# A nanobody on the strands of a Kutzneria peptidase

The surface this nanobody covers is a largely nonpolar patch of strands and adjoining loops on a secreted peptidase from Kutzneria sp. Every structure and outcome here is computed, and none is measured in a laboratory.

Target sequence: MTAGRDYDRTWNQGVYEAAFAPAGSPPQYSSVRKDDMINIHTPGYADGVAGGWGYGATTKSSHITLYRDGQLVSERSNLFDCLFSDQPAQEATYEAVVDLQQDDTIMPLSSRTSIAWTFRSPHVDGIHPLPLMIVKINPELDSMDTAKANRPLVLPVRIERNPDSGPSEATRVTLDSSYDDGATWHRMPVLKVGDTWYAVTTNATSDGFASLRATAKDRAGNQVEQTFIHAYRVKA

Starting nanobody: QVQLQESGGGLVQAGGSLRLSCAASGNISNIEIYGWYRQAPGKEREFVAGIIPGVKNYADSVKGRFTISRDNAKNTVYLQMNSLKPEDTAVYYCAAIDTDDNAEYWGQGTQVTVSS

Structure prediction before any mutation:
């Protein structure tokens, strides 16, 4: 964060989260269909101001599972990028599920995260970005990624689309909060204002962590679900 | 429990104006977020204009023609619609979030019809 900027910069410090490779990135670092191969670039966290990509030294485990029409196709562990060869040419519904576990003694926030994409994919000629989305959640937190206990918190939510994946817009966003590490979840009210969805929660009364679970669906029926255990701190 | 009621819809010729109102009633505590949305026949509901603390926002298709405003004393938000076009024809919905009760509320909608 740059010091001395306006109010929005102070309040837009976000949840530690995944990001897509920038537009123009090589295909092996991108989430694409290439002919009858699917590459899923395993999302890393933005690792600071520069929005780093991939796994860091704090990652204890990573796992990706691909399903086609509800059936397990393949699963992989400890991979940065996952290429799934020889997919049928016939259009199918795919689900790609990524799970990450961080060393929480070093990185206590977002220590366990998951993201699940649902999309349709047929044979294509050449390289076509997959219609994936990432939910970006930027609650008003202090410099220690902490919100006040027992107070309302507004969470601005934006949808990042895989670059060059087409014009489909997100049409539905949900956000749930948990104050018991995902054992119970409570749906937040959400309204879209402009290109941003605004969700509201009342933080727990005692010190601890808030966990978040988000979904988005676009006009074409593509979906994403993300879970962030220990997304931010709550302190009296 | 908050209830939202839209009013001010109707039939108008292209180039005309309408002013929509959305009155909040019931057990109101702290409404900080309001939005106007519209749904044309056969289309998805879309954002039109909204208020969050310190900011007003407009869809590109209405920017410069529509103005959102609120009257806190009456717990009412307005949508002034000028230079109306046939493509503005839709049911217009008001929605709000009361930040103290963590709930979103929707009105039942008001029809706006813009004739050529």

Numbering runs sequentially along each chain, without an antibody scheme. At the start, the binder's A95, I97, T99 and E104 in CDR3, with framework W106, cover target P189, V190, L191 and V200. Binder F47, I52 and N57 gather around target V193. Binder Y37 hydrogen-bonds to the backbone of target K192, and binder E44 forms a salt bridge with target R219.

## P53Y

Q: Is predicted binding lower or higher after P53Y?

A: Higher. The CDR2 proline has no lasting contact with the target, whereas tyrosine rests against target M1 and V154, probably burying more nonpolar surface. This candidate becomes the running best.

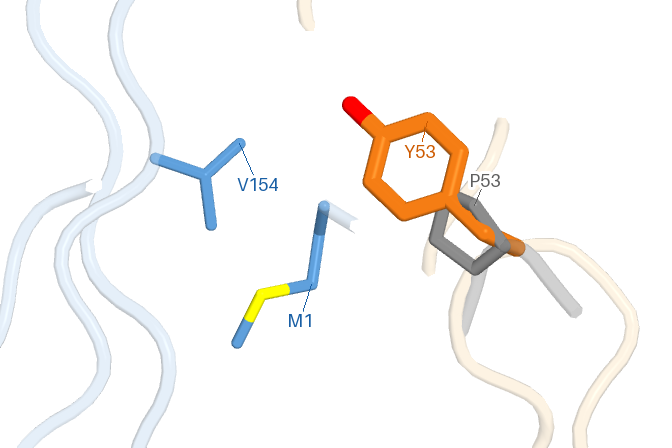
P53Y, with the old side chain gray, the new one orange, and target M1 and V154 blue. In every panel, a dashed line is a polar contact in that particular model; only those that persist from model to model count as bonds in the text.

## I33T

Q: Is the I33T candidate expected to keep, gain or lose binding?

A: Likely to lose a great deal. Isoleucine in CDR1 lies against target L191, and with threonine no reliable pose emerges. A smaller, polar side chain is presumably a poor partner for that leucine.

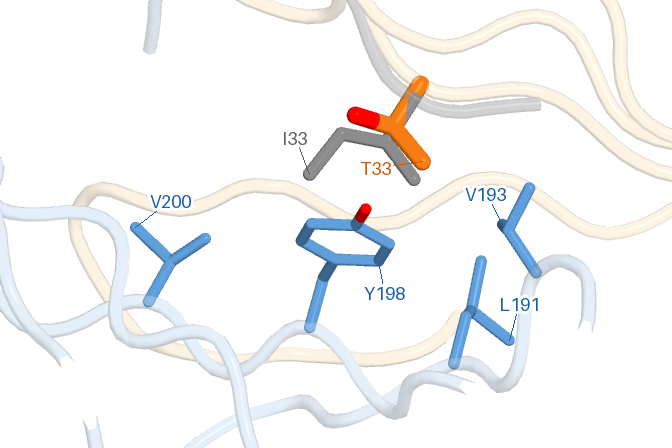
I33T overlaid on the earlier pose, with target L191, V193, Y198 and V200.

## D100V

Q: Could you tell me whether D100V improves predicted affinity?

A: No, it is about steady. This CDR3 aspartate only grazes target P152, and valine only grazes target T202, so neither seems to contribute much. D100 stays.

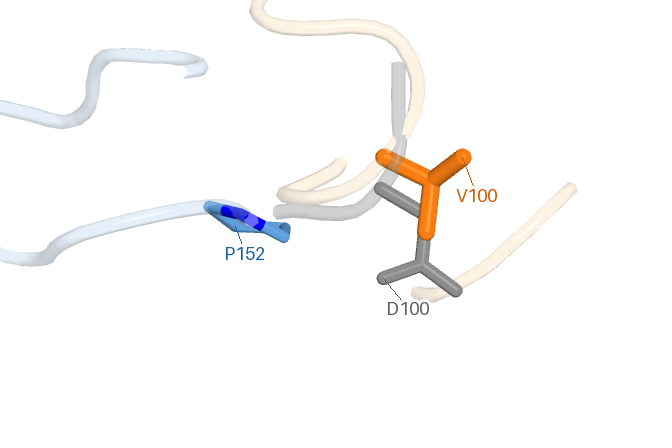
D100V with target P152.

## Y53L

Q: Does Y53L gain or lose modelled affinity compared with the running best?

A: It loses affinity. Leucine gives up tyrosine's contacts with target M1 and V154 and finds no stable substitute. It probably lacks the ring's reach, so tyrosine is retained.

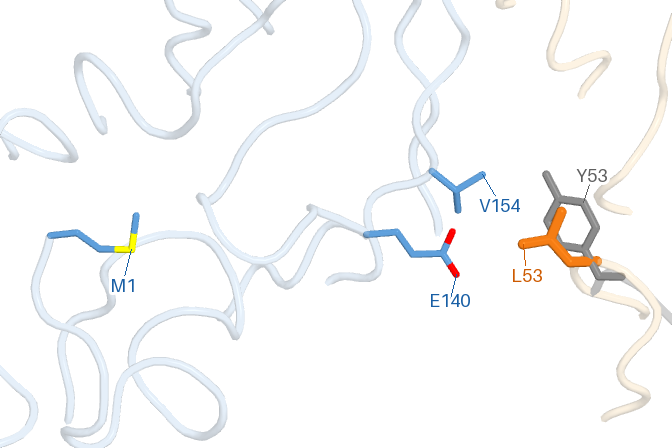
Y53L with target M1, E140 and V154.

## I52W

Q: How does I52W look for predicted binding?

A: Poor; it deteriorates sharply. Isoleucine in CDR2 sits against target Y198, but the tryptophan candidate cannot be placed with confidence. Its large double ring may not fit the space.

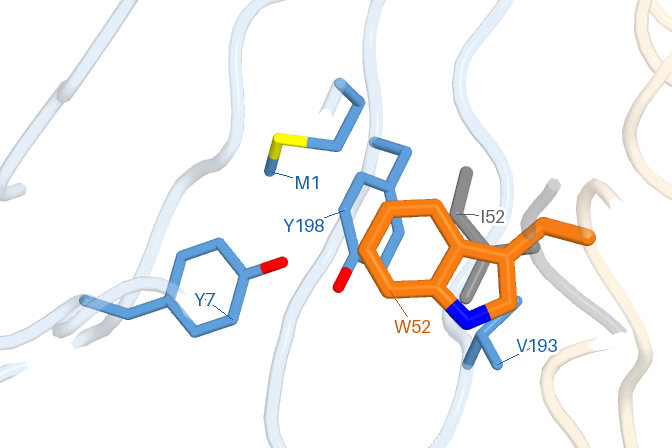
I52W overlaid on the earlier pose, with target M1, Y7, V193 and Y198.

## A103F

Q: Is computed binding lower or higher after A103F?

A: Neither; essentially the same. Alanine and phenylalanine both just brush target P189 from CDR3. Neighbouring binder N102 gains a hydrogen bond to target T202 without evident benefit, and the replacement is not kept.

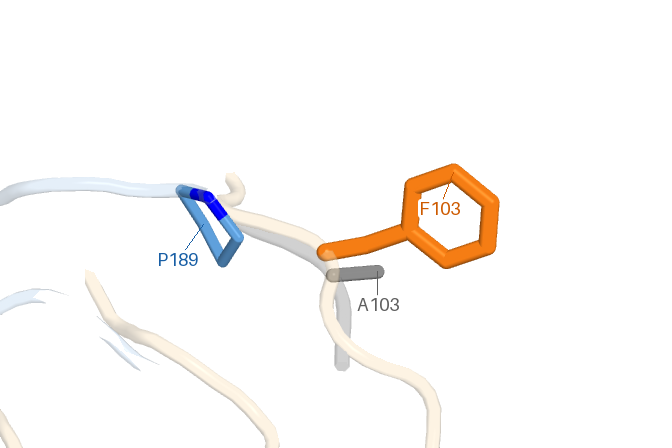
A103F with target P189.

## A103V

Q: Should we expect A103V to keep, gain or lose binding?

A: Likely to lose it, by a wide margin. Alanine hardly meets target P189, yet valine leaves no trustworthy pose. The contacts do not explain this, especially as the larger phenylalanine is tolerated. Branching near the backbone might disturb the loop.

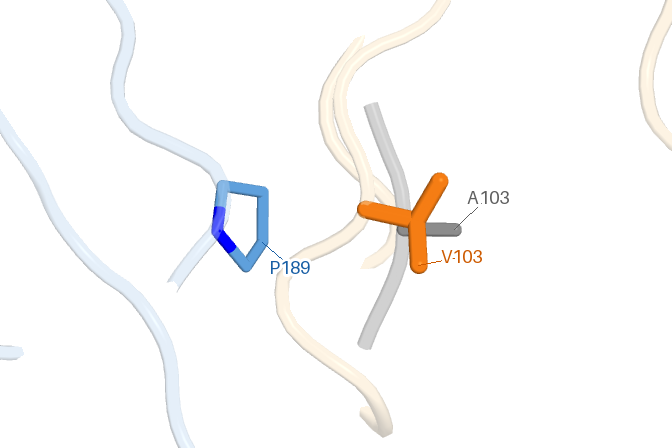
A103V overlaid on the earlier pose, with target P189.

## I52M

Q: Would you say that I52M improves predicted affinity?

A: No, it drops steeply. Isoleucine's packing against target Y198 gives way to an uncertain pose. Methionine and tryptophan are both hydrophobic and both longer than isoleucine, which suggests that this position needs a compact shape.

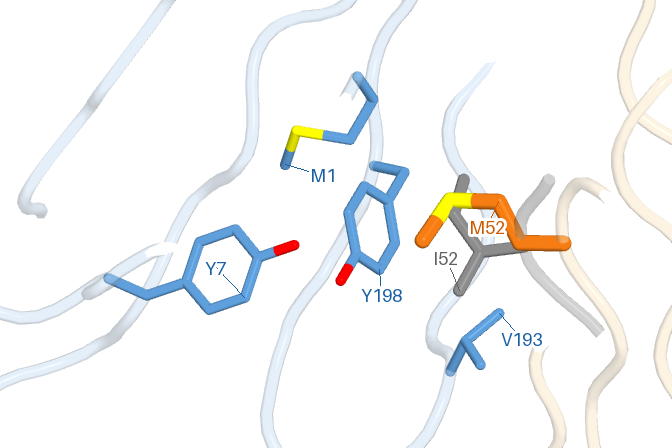
I52M overlaid on the earlier pose, with target M1, Y7, V193 and Y198.

## I97P

Q: Against the running best, does I97P gain or lose computed affinity?

A: It loses affinity. Isoleucine spans target P189, V190, L191 and V200, while proline keeps all but V190. Binder N102 also lets go of target P189 and T201.

New contacts appear: binder I33 meets target Y198, and binder T99 meets target T201 and hydrogen-bonds to T202. These apparently fail to compensate, perhaps because proline's rigid ring reshapes CDR3. I97 stays.

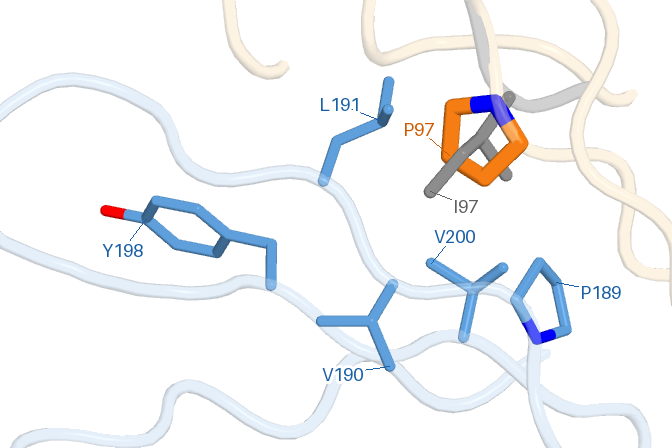
I97P with target P189, V190, L191, Y198 and V200.

## I33V

Q: How does I33V look for modelled binding?

A: Very poor; it falls a long way. Isoleucine presses on target L191, while valine merely skims L191 and V200. Valine is nonpolar yet fares badly like threonine, so lost reach is a likelier shared cause than polarity.

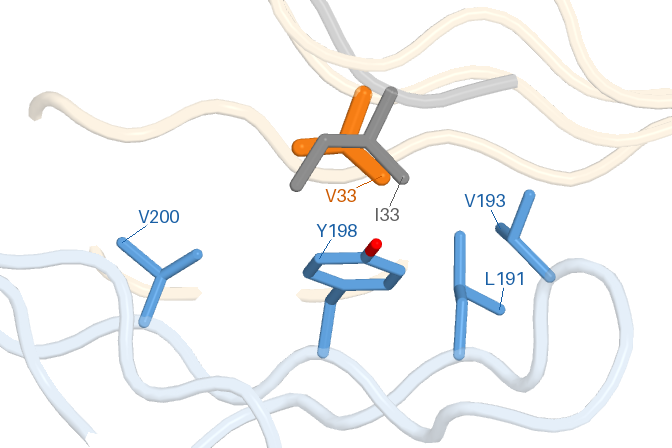
I33V with target L191, V193, Y198 and V200.

## D100M

Q: Is predicted binding lower or higher after D100M?

A: Neither; about the same. Methionine settles against target P152, which aspartate scarcely reaches, so a fuller contact need not make a better design. The running best keeps D100.

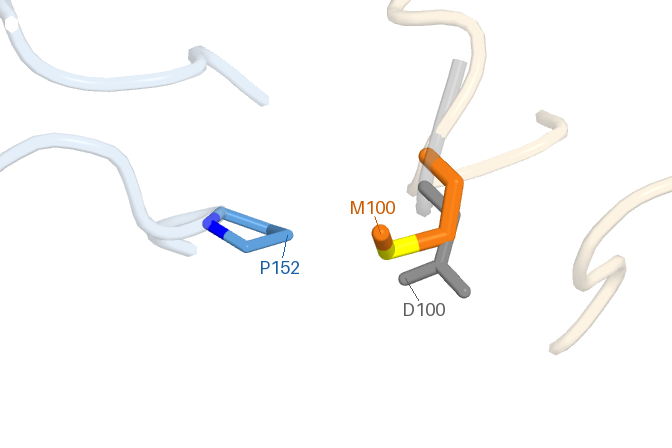
D100M with target P152.

## I52V

Q: Do you expect the I52V candidate to keep, gain or lose binding?

A: Likely to gain binding. Isoleucine in the running best contacts target Y198, whereas valine contacts both V193 and Y198. One carbon smaller but still branched, it may let CDR2 sit more snugly on the strands. This candidate is the new running best.

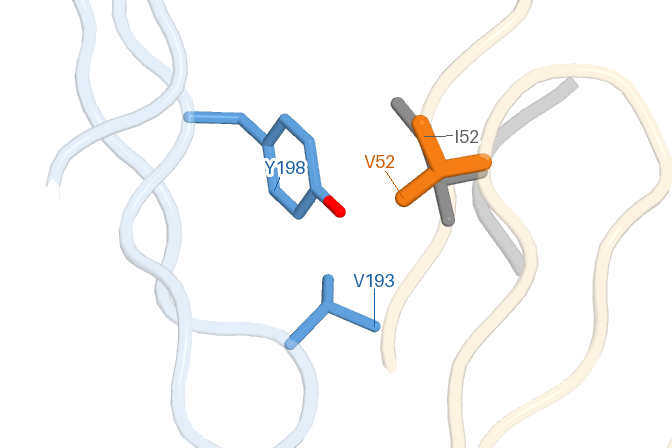
I52V with target V193 and Y198.

## Y53V, N102P and E104L

Q: Can you tell me whether Y53V, N102P and E104L together improve predicted affinity?

A: Yes, it improves. V53 loses tyrosine's contact with target V154 and has no regular partner. In CDR3, P102 keeps asparagine's contacts with target P189 and T201 and adds V200. L104 stays on target L191 but gives up glutamate's contact with P189 and its hydrogen bond to the V190 backbone.

A more nonpolar CDR3 plausibly suits this patch enough to outweigh the losses, though no single replacement can take the credit. All three pass into the running best.

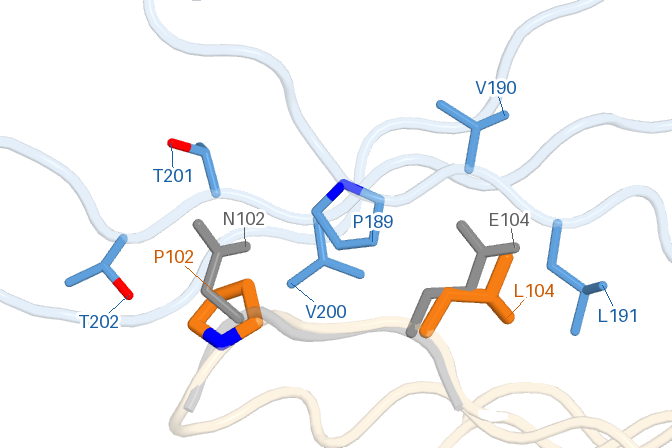
N102P and E104L with target P189, V190, L191, V200, T201 and T202.

## I97R

Q: Does I97R gain or lose modelled affinity relative to the running best?

A: It loses heavily. Isoleucine nestles among target P189, V190, L191 and V200, and arginine yields no dependable pose. Burying a long, charged side chain among these nonpolar residues is probably costly.

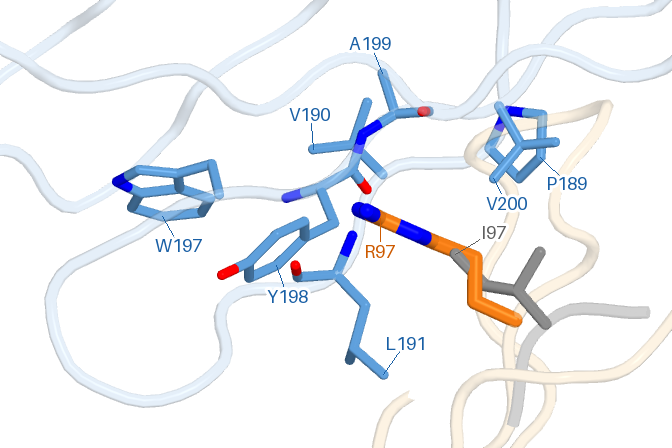
I97R overlaid on the earlier pose, with target P189 to L191 and W197 to V200.

## V52M, T99S and L104M

Q: How do V52M, T99S and L104M together look for predicted binding?

A: Poor; it weakens greatly. M52 keeps target Y198 but trades V193 for V154. T99 rests on target V200, whereas serine, lacking its methyl group, only brushes V200 and P152. M104 meets target L191 as leucine does. The I52M result makes M52 a suspect, but the effects cannot be separated, and none of these replacements is kept.

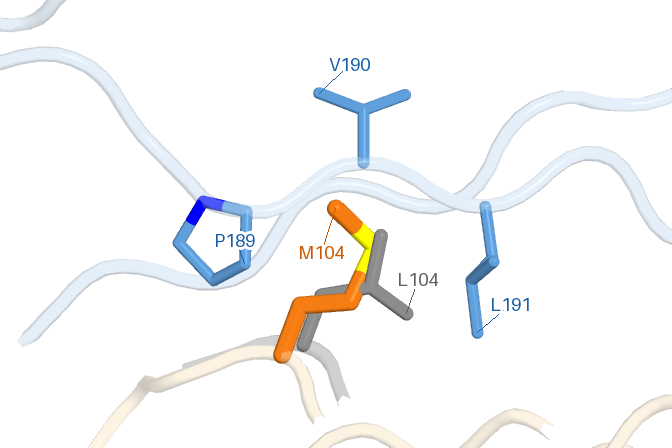
L104M with target P189, V190 and L191.

## I97K

Q: Is computed binding lower or higher after I97K?

A: Much lower. Where isoleucine covers target P189, V190, L191 and V200, lysine leaves the binder without a convincing placement. As with arginine, a long, positively charged side chain seems ill suited here.

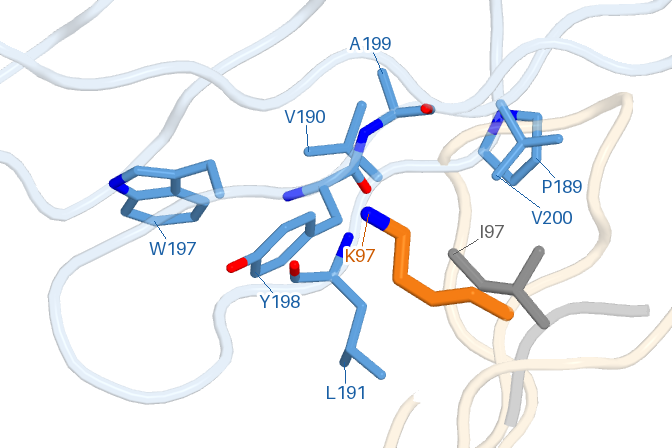
I97K overlaid on the earlier pose, with target P189 to L191 and W197 to V200.

## What this target wants from a binder

The overall best design carries I52V, P53V, N102P and E104L relative to the start. It is predicted to bind far better than the starting nanobody, and its interface is modelled with confidence.

Final sequence: QVQLQESGGGLVQAGGSLRLSCAASGNISNIEIYGWYRQAPGKEREFVAGIVVGVKNYADSVKGRFTISRDNAKNTVYLQMNSLKPEDTAVYYCAAIDTDDPALYWGQGTQVTVSS

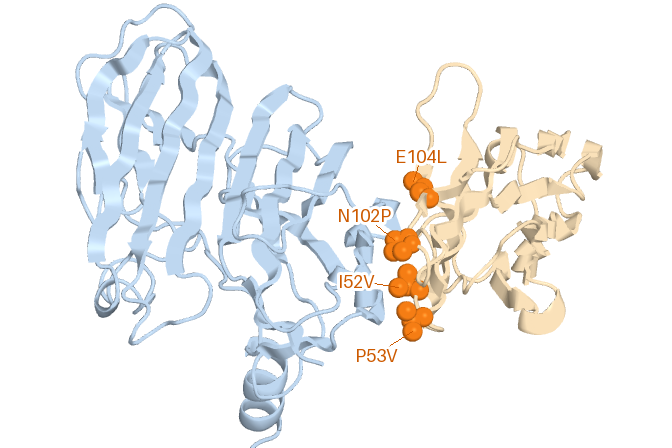
The whole final complex, with the target pale blue, the binder pale orange and side chains that differ from the start as orange spheres.

The predictions favor closely fitted nonpolar side chains over target P189, L191, V193, Y198 and V200. On the binder, that means isoleucine at 97, a small branched valine at 52, and isoleucine at 33, which resists shortening although it is not among the final design's main contacts. P102 and L104 are favored as a set with V53. Tyrosine beats proline and leucine at 53, yet the best design needs no contact there.

Binder Y37, A95 and W106 also cover target L191, F47 and N57 cover target V193, and T99 covers target V200. The Y37 hydrogen bond and E44 salt bridge persist, although none of these positions is tested alone.

The predictions weigh against methionine or tryptophan at binder position 52, threonine or valine at 33, proline or positive charge at 97, and valine at 103. Valine or methionine at 100 and phenylalanine at 103 bring no clear gain, so added hydrophobicity seems to be favored only where its shape and position suit the surface.